The starting design is a 119-residue nanobody modelled against an antibiotic biosynthesis monooxygenase from Rhodospirillales. All structures and outcomes here are computed predictions, and none comes from an experiment.

Target sequence: MHPLWISAGIEVTDPAKLKSARIELDQLRHHTISEKGCLQFEIFQDNDTPGRFTLWECWTDQSALDAHFAAAHTQAYLAQDLTQVVYIEKLGKLKINEEAAL

Starting nanobody: QLQLVETGGGLVKPGGSLRLSCVVSGFTYYPYYMAWVRQAPGKELEWVSSINIYSGKTYYEDSVKGRFTISTDNAKNTLYLQMSSLKPEDTAVYYCARTLGRYSPDGYWGQGTQVTVSS

Here is the predicted structure of the unmutated complex.
Amino acid sequence: MHPLWISAGIEVTDPAKLKSARIELDQLRHHTISEKGCLQFEIFQDNDTPGRFTLWECWTDQSALDAHFAAAHTQAYLAQDLTQVVYIEKLGKLKINEEAAL
Amino acid sequence: QLQLVETGGGLVKPGGSLRLSCVVSGFTYYPYYMAWVRQAPGKELEWVSSINIYSGKTYYEDSVKGRFTISTDNAKNTLYLQMSSLKPEDTAVYYCARTLGRYSPDGYWGQGTQVTVSS
Repeated sequence: MHPLWISAGIEVTDPAKLKSARIELDQLRHHTISEKGCLQFEIFQDNDTPGRFTLWECWTDQSALDAHFAAAHTQAYLAQDLTQVVYIEKLGKLKINEEAAL
Repeated sequence: QLQLVETGGGLVKPGGSLRLSCVVSGFTYYPYYMAWVRQAPGKELEWVSSINIYSGKTYYEDSVKGRFTISTDNAKNTLYLQMSSLKPEDTAVYYCARTLGRYSPDGYWGQGTQVTVSS
């Protein structure tokens, strides 16, 4: 099993909607952590730039991530146009592993 | 994998109209916009218009507002750009793109379709 790690930066699309975005992001987190194949889903708000958030995610595989974006709660959040993506990084854990030895 | 194929370009006189189409295949669901971007000869790629694929909200670069209309037909997996009141400065290769933000073309895009506005 090769879990898929995601680091994503998002930002509010309208500063006037920051309060709504925070509320709806927490709802997104709440529903997402119950999804089959979601191993981790955390949302952090930037301390200096309140309209910016970081998502830290782990999924069992690409199929789990695809299911997340197909889920009704995810699509309902995205349809509100409260935030947009600044970056997405698909990551694996750093392998300083046994085969490299050094 | 995601593939984007643009069609509908051509030669048109100033004041004319064209409708560009982009057929999307190999689709995966991501939080993103679909967009039209363009590149005039010797110029950098510039954003033209975007649509949030989940809400249908649309966004336009100032110089095309009121002249261009972006839309989707989800049943046909097709993105459109209806262009009217075309000007010589609209001459460019137009690309259909998936983008992460409203106006940031840093995703996937197709091979493009040429639009030439000339007398």

Residues are numbered sequentially along each chain, without an antibody numbering scheme. The binder's CDR1 lays Tyr29, Tyr30 and Pro31 against Phe69 on a target helix. In CDR2, Tyr54 and Ser55 cover the target's helical patch of Gln75, Leu78 and Ala79. Binder Tyr33, Asn52 and Tyr59 hydrogen-bond to Asp81 in a target loop, and binder Arg102 forms a salt bridge with it. In CDR3, Leu100 pairs backbone to backbone with Val85 on a target strand.

Each step makes substitutions in the parent sequence, meaning the best binder so far.

## Step 1: Y59I

Should I expect Y59I to leave binding intact, or change it?

Result: The prediction changes for the worse, and the parent sequence stays. Binder Tyr59 hydrogen-bonds to target Asp81, which an isoleucine side chain cannot do. The variant has no reliable pose, so it is unclear whether the lost bond or the new branched shape is responsible.

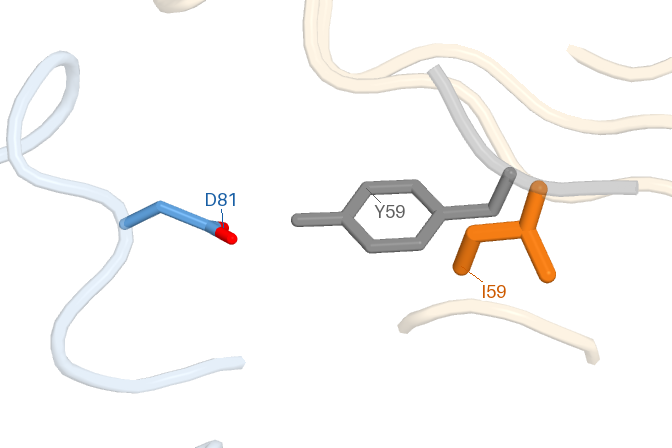
Y59I near target Asp81, with the old side chain in gray, the new one in orange and the target's residue in blue. In every panel, a dashed line is a polar contact in that particular model; only those that persist from model to model count as bonds in the text.

## Step 2: S55Y

Could S55Y give the binder a tighter hold on the target?

Result: No, the predicted hold is far looser. Binder Ser55 rests against target Ala79, and with tyrosine there the binder cannot be placed with confidence. A large ring probably lacks room so close to the helix. Serine stays.

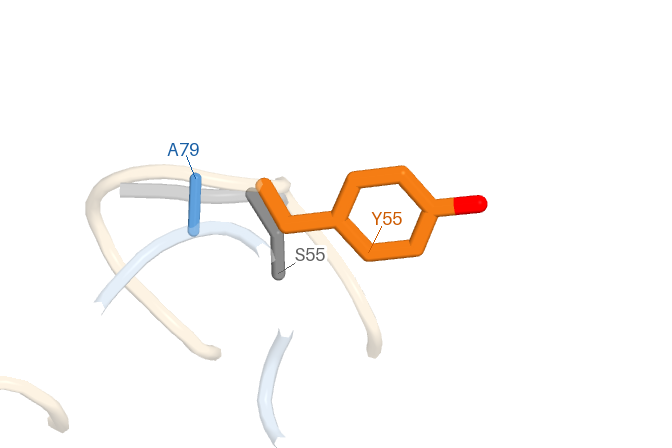
S55Y beside target Ala79, with the variant laid onto the parent's pose.

## Step 3: Y54F

After Y54F, does the binder attach better than before?

Result: No, it is predicted to attach less well, so tyrosine stays. Binder Tyr54 lies across target Gln75, Leu78 and Ala79. Phenylalanine keeps the ring, yet the pose becomes uncertain, suggesting that the hydroxyl suits this partly polar patch.

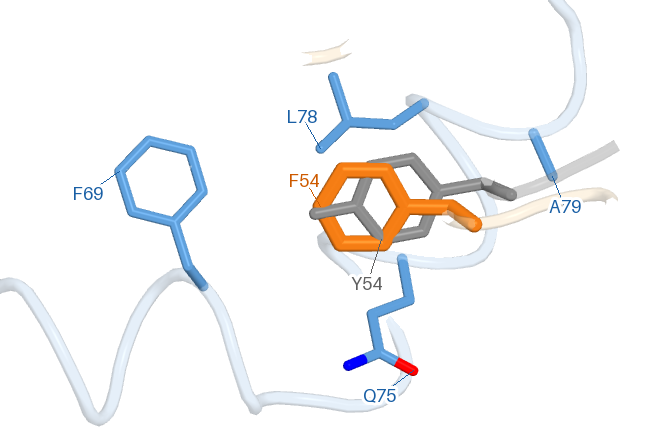
Y54F among target Phe69, Gln75, Leu78 and Ala79.

## Step 4: Y103R

For the Y103R variant, which way does binding move, if at all?

Result: Upward: predicted binding improves, and Y103R joins the parent sequence. Neither tyrosine nor arginine at this CDR3 position touches the target consistently. Binder Tyr30 gains a contact with target Leu65, but the contacts offer no direct explanation.

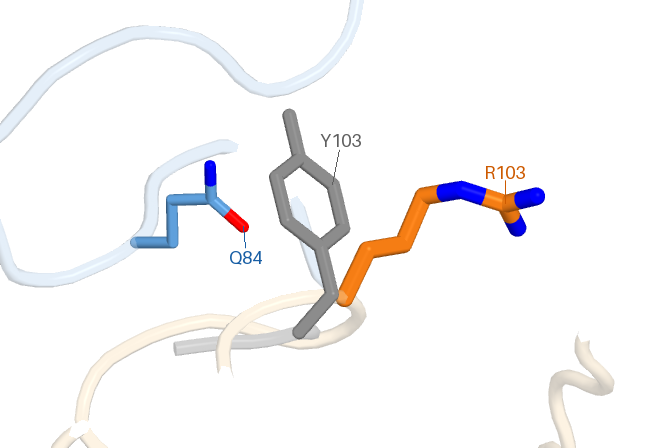
Y103R shown with target Gln84.

## Step 5: Y32P+M34T

Should I expect Y32P+M34T to preserve binding, or alter it?

Result: Modelled binding changes for the better, and both substitutions carry forward. Binder Tyr32 touches target Leu78 and hydrogen-bonds to the backbone of Thr83; proline keeps only the Leu78 contact. Position 34 has no lasting contact before or after. Elsewhere, binder Tyr29 reaches target Gln75, while binder Tyr30 and Arg102 lose their Leu65 contact and Asp81 salt bridge, respectively. Proline may stiffen CDR1 usefully, though this step cannot separate the two substitutions.

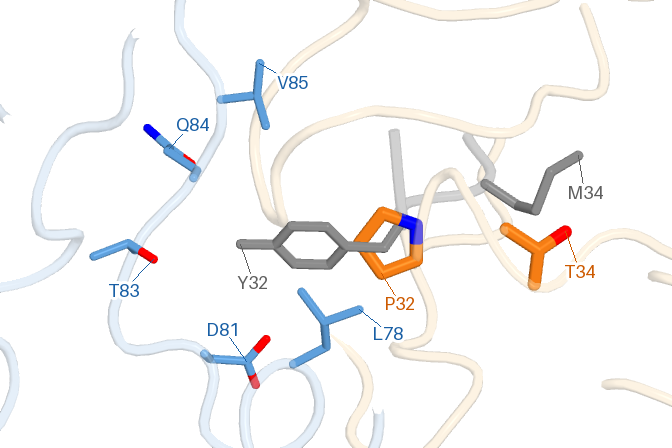
Y32P+M34T with target Leu78, Asp81, Thr83, Gln84 and Val85.

## Step 6: Y30I+Y33H+R103L

Could Y30I+Y33H+R103L tighten the binder's hold?

Result: No, the computed hold is much looser, and all three are dropped. Binder Ile30 only grazes target Phe69, where tyrosine sits firmly. His33 keeps the hydrogen bond to target Asp81 but loses the packing, and Leu103 gives up a faint touch on target Gln84. Binder Tyr29 also leaves Gln75. Reduced aromatic packing is a plausible cause, but no single substitution can be blamed.

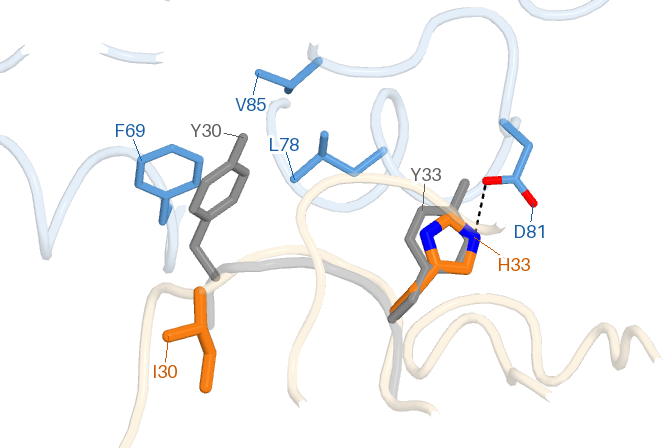
Y30I+Y33H with target Phe69, Leu78, Asp81 and Val85.

## Step 7: Y30F+Y33N

Does the binder attach better after Y30F+Y33N?

Result: No, it is expected to attach less well, and the parent sequence stands. Binder Phe30 keeps target Phe69 and adds Val85 and Ile88. However, the short Asn33 hardly reaches target Asp81, losing tyrosine's hydrogen bond and packing, and binder Tyr29 loses target Gln75. These losses may outweigh the added hydrophobic contact.

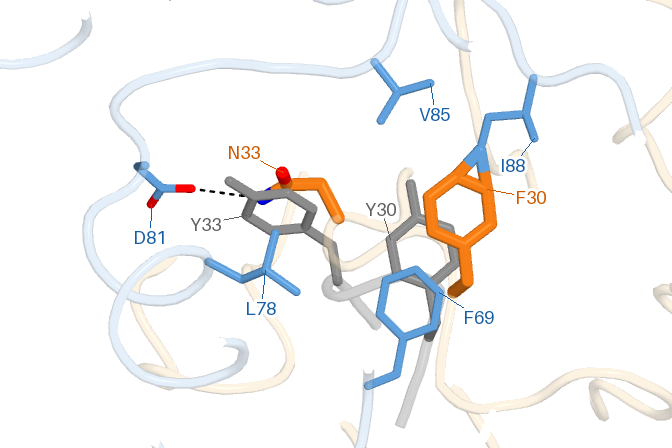
Y30F+Y33N with target Phe69, Leu78, Asp81, Val85 and Ile88.

## Step 8: Y29Q+Y59G+R102P

In which direction, if any, does Y29Q+Y59G+R102P shift binding?

Result: Upward: computed binding improves, and all three enter the parent sequence. Binder Tyr29 touches target Phe69, Ala70 and Gln75, whereas glutamine keeps only Ala70. Gly59 gives up target Asp81, so that hydrogen bond is dispensable in this combination. Pro102 brushes target Gln84, as arginine does, but no longer Thr13.

Meanwhile, binder Phe27 settles onto target Asp66 and Phe69. This new packing may repay the losses, although the credit belongs to the set as a whole.

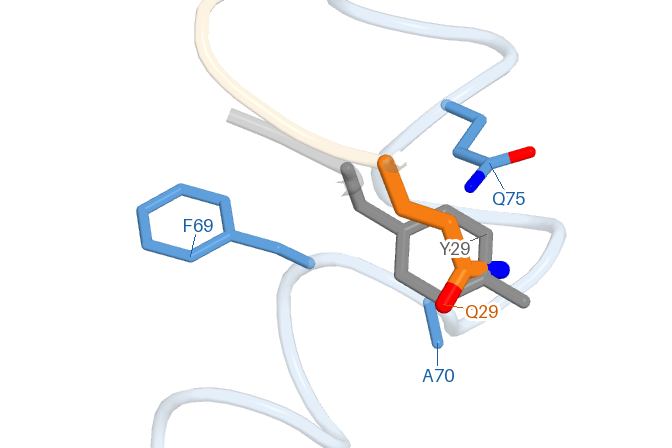
Y29Q beside target Phe69, Ala70 and Gln75.

## Step 9: Y30G

Should I expect binding to stay the same with Y30G, or change?

Result: Predicted binding becomes far worse, so Tyr30 stays. In the parent, this binder ring covers target Phe69 and Leu78. Glycine removes the side chain and leaves no dependable pose, probably because it both uncovers that hydrophobic surface and loosens CDR1.

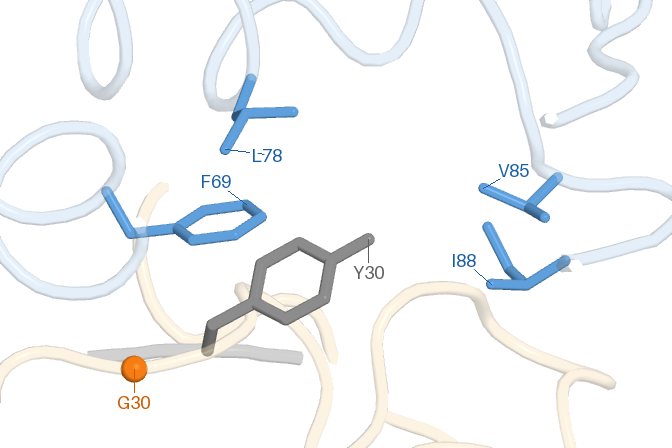
Y30G with target Phe69, Leu78, Val85 and Ile88.

## Step 10: P32A+N52T

Could P32A+N52T give the binder a firmer grip?

Result: No, the modelled grip is far weaker, and neither is kept. Binder Pro32 only skims target Leu78, but Asn52 hydrogen-bonds to both the Leu78 backbone and Asp81. The variant's placement is uncertain. Threonine may fail to span those partners, and alanine may relax the loop; either could contribute.

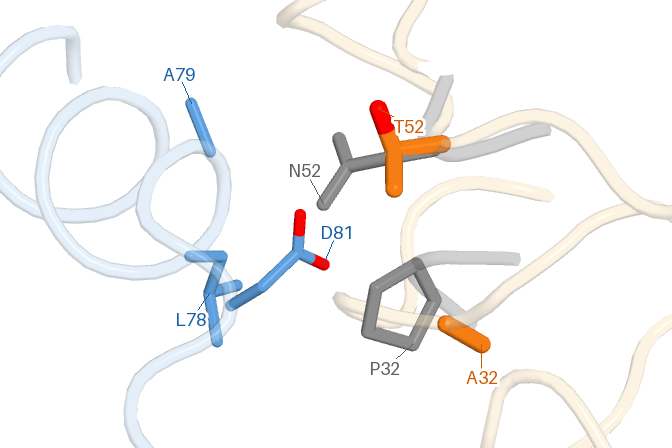
P32A+N52T near target Leu78, Ala79 and Asp81, with the variant laid onto the parent's pose.

## Step 11: S55N

With S55N, does the binder attach better than before?

Result: No, it is predicted to attach far less well, and Ser55 remains. Binder Asn55 keeps the contact with target Ala79 and adds hydrogen bonds to its backbone and to Asp81, so the contacts do not explain the decline. Taken with S55Y, it suggests that this position prefers a small side chain.

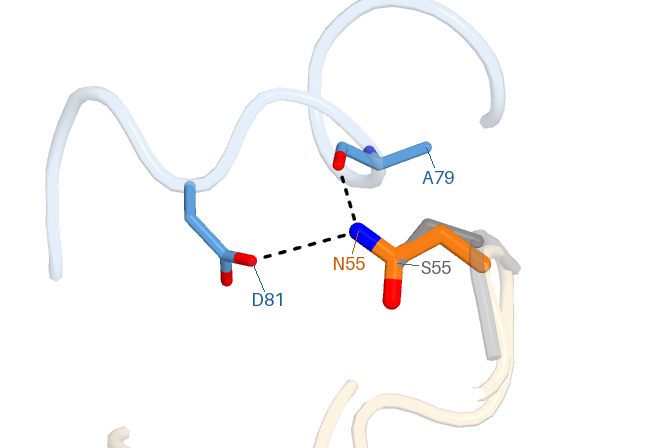
S55N beside target Ala79 and Asp81.

## Step 12: P32Y

For the P32Y variant, what is the direction of any change in binding?

Result: Downward: predicted binding deteriorates sharply, so proline stays. Restoring binder Tyr32 trades a light touch on target Leu78 for packing against Ile88, and the pose shifts. Binder Pro31 moves onto target Phe69 and Leu78, while binder Phe27 loses Asp66 and Phe69, and Gln29 loses Ala70. This isolates Pro32 as valuable in the current parent, probably for shaping CDR1.

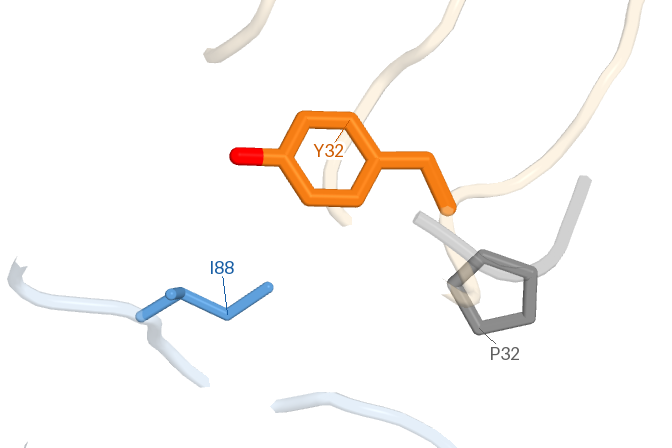
P32Y near target Ile88, with the parent binder laid onto the variant's pose.

## Step 13: Y30F+D106P

Should I expect Y30F+D106P to leave binding intact, or change it?

Result: Computed binding changes greatly for the worse, and the pair is dropped. Binder Phe30 keeps target Phe69 but trades Leu78 for Ile88. Pro106 loses aspartate's marginal contact with target Val86, and binder Lys57 comes close to target Lys17. Repulsion between those positive charges, altered packing or a constrained CDR3 could each play a part.

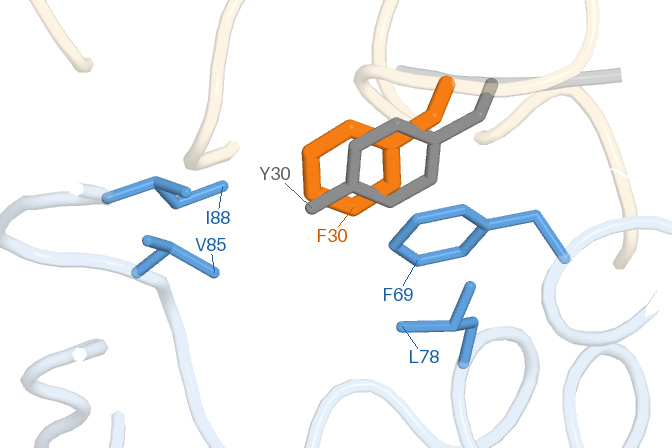
Y30F among target Phe69, Leu78, Val85 and Ile88.

## Step 14: F27Q+Y54E

Could F27Q+Y54E strengthen the hold on the target?

Result: No, a far looser hold is predicted, and the parent sequence is unchanged. Binder Phe27 lies against target Asp66 and Phe69, and Tyr54 against Gln75, Leu78 and Ala79. With both rings replaced by flexible polar chains, no convincing pose emerges. Lost packing on the helices is a likely cause, though each position's share is unknown.

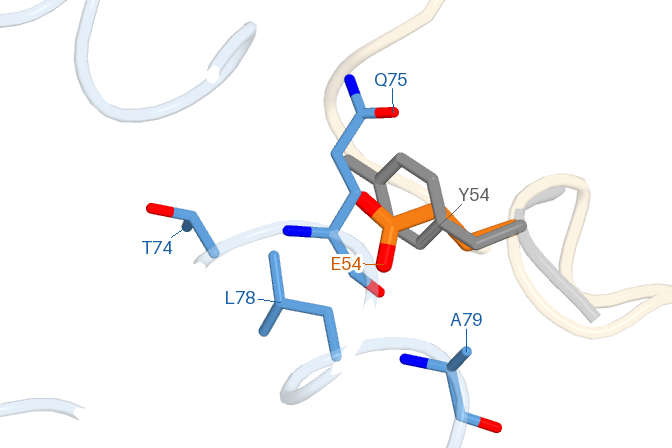
Y54E near target Thr74, Gln75, Leu78 and Ala79, with the variant laid onto the parent's pose.

## Step 15: K57R+L100F+D106E

After K57R+L100F+D106E, does the binder attach any better?

Result: No, it is predicted to attach about as before, so the parent sequence stays. Where binder Lys57 scarcely meets target Asp81, arginine forms a salt bridge and also hydrogen-bonds to the Ala79 backbone. Phe100 keeps leucine's packing on target Val85, adding a backbone hydrogen bond there and contact with Ile88. Glu106 loses a slight touch on target Val86. The cost of ordering side chains and stripping water from charges may offset the gains.

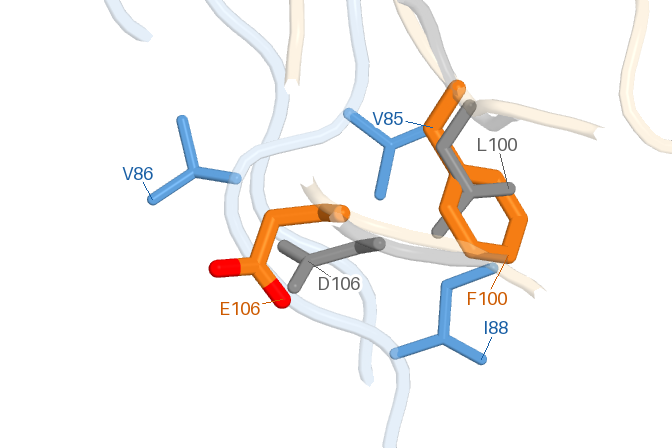
L100F+D106E with target Val85, Val86 and Ile88.

## Step 16: Y30F+Y33D+N52Y

Which way, if either, does binding go with Y30F+Y33D+N52Y?

Result: Downward: modelled binding deteriorates greatly, and none is kept. In the parent, binder Tyr30 covers target Phe69 and Leu78, while Tyr33 and Asn52 hydrogen-bond to target Asp81. The variant finds no trustworthy pose. Asp33 could repel that carboxylate and Tyr52 could crowd it, but the effects cannot be separated.

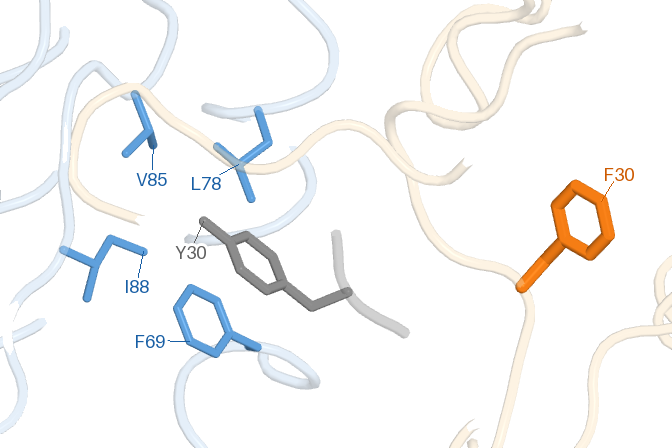
Y30F near target Phe69, Leu78, Val85 and Ile88, with the variant laid onto the parent's pose.

## Step 17: Y33N

Should I expect Y33N alone to preserve binding, or change it?

Result: Predicted binding becomes much worse, and tyrosine stays. Binder Tyr33 both leans on target Asp81 and hydrogen-bonds to it; with asparagine, the pose is uncertain. As step 7 also suggests, a polar group seems insufficient without tyrosine's reach and ring.

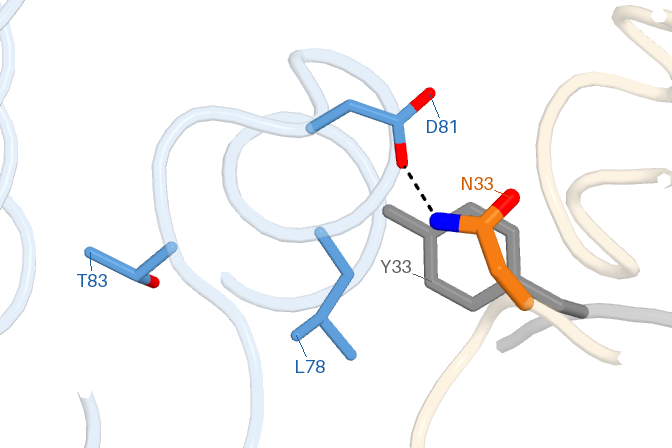
Y33N with target Leu78, Asp81 and Thr83.

## What this target wants

The best design comes from step 8 and carries Y29Q+Y32P+M34T+Y59G+R102P+Y103R. It fares far better than the start in the predictions, though its modelled interface is only moderately certain.

Final nanobody: QLQLVETGGGLVKPGGSLRLSCVVSGFTQYPPYTAWVRQAPGKELEWVSSINIYSGKTGYEDSVKGRFTISTDNAKNTLYLQMSSLKPEDTAVYYCARTLGPRSPDGYWGQGTQVTVSS

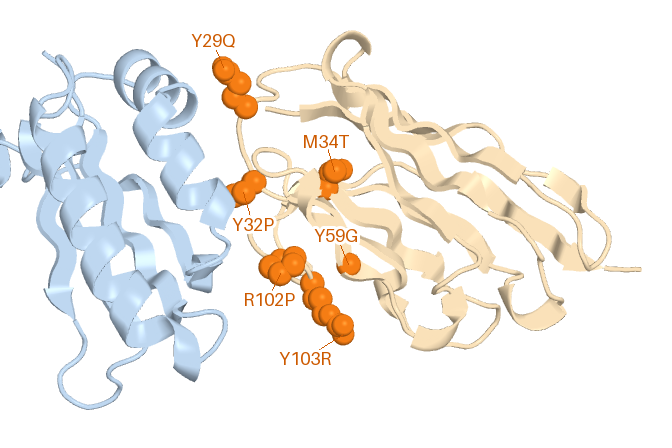
The whole final complex, with the target in pale blue, the binder in pale orange and the side chains that differ from the start as orange spheres.

The predictions favor aromatic cover for the target's helices: binder Phe27 on Asp66 and Phe69, Tyr30 on Phe69 and Leu78, and Tyr54 on Gln75, Leu78 and Ala79. They also favor neutral hydrogen-bond donors at target Asp81, supplied by binder Tyr33 and Asn52. Around this core, they prefer a small serine at binder position 55 and a proline at 32, which probably sets the shape of CDR1. Binder Gln29 on target Ala70 and Leu100 on target Val85 complete the interface.

By the same predictions, avoid enlarging Ser55, stripping the ring from Tyr30 or Tyr33, removing the hydroxyl of Tyr54, or returning tyrosine to position 32. Extra hydrogen bonds and salt bridges do not by themselves promise better predicted binding, so preserve the fit of these rings and donors first.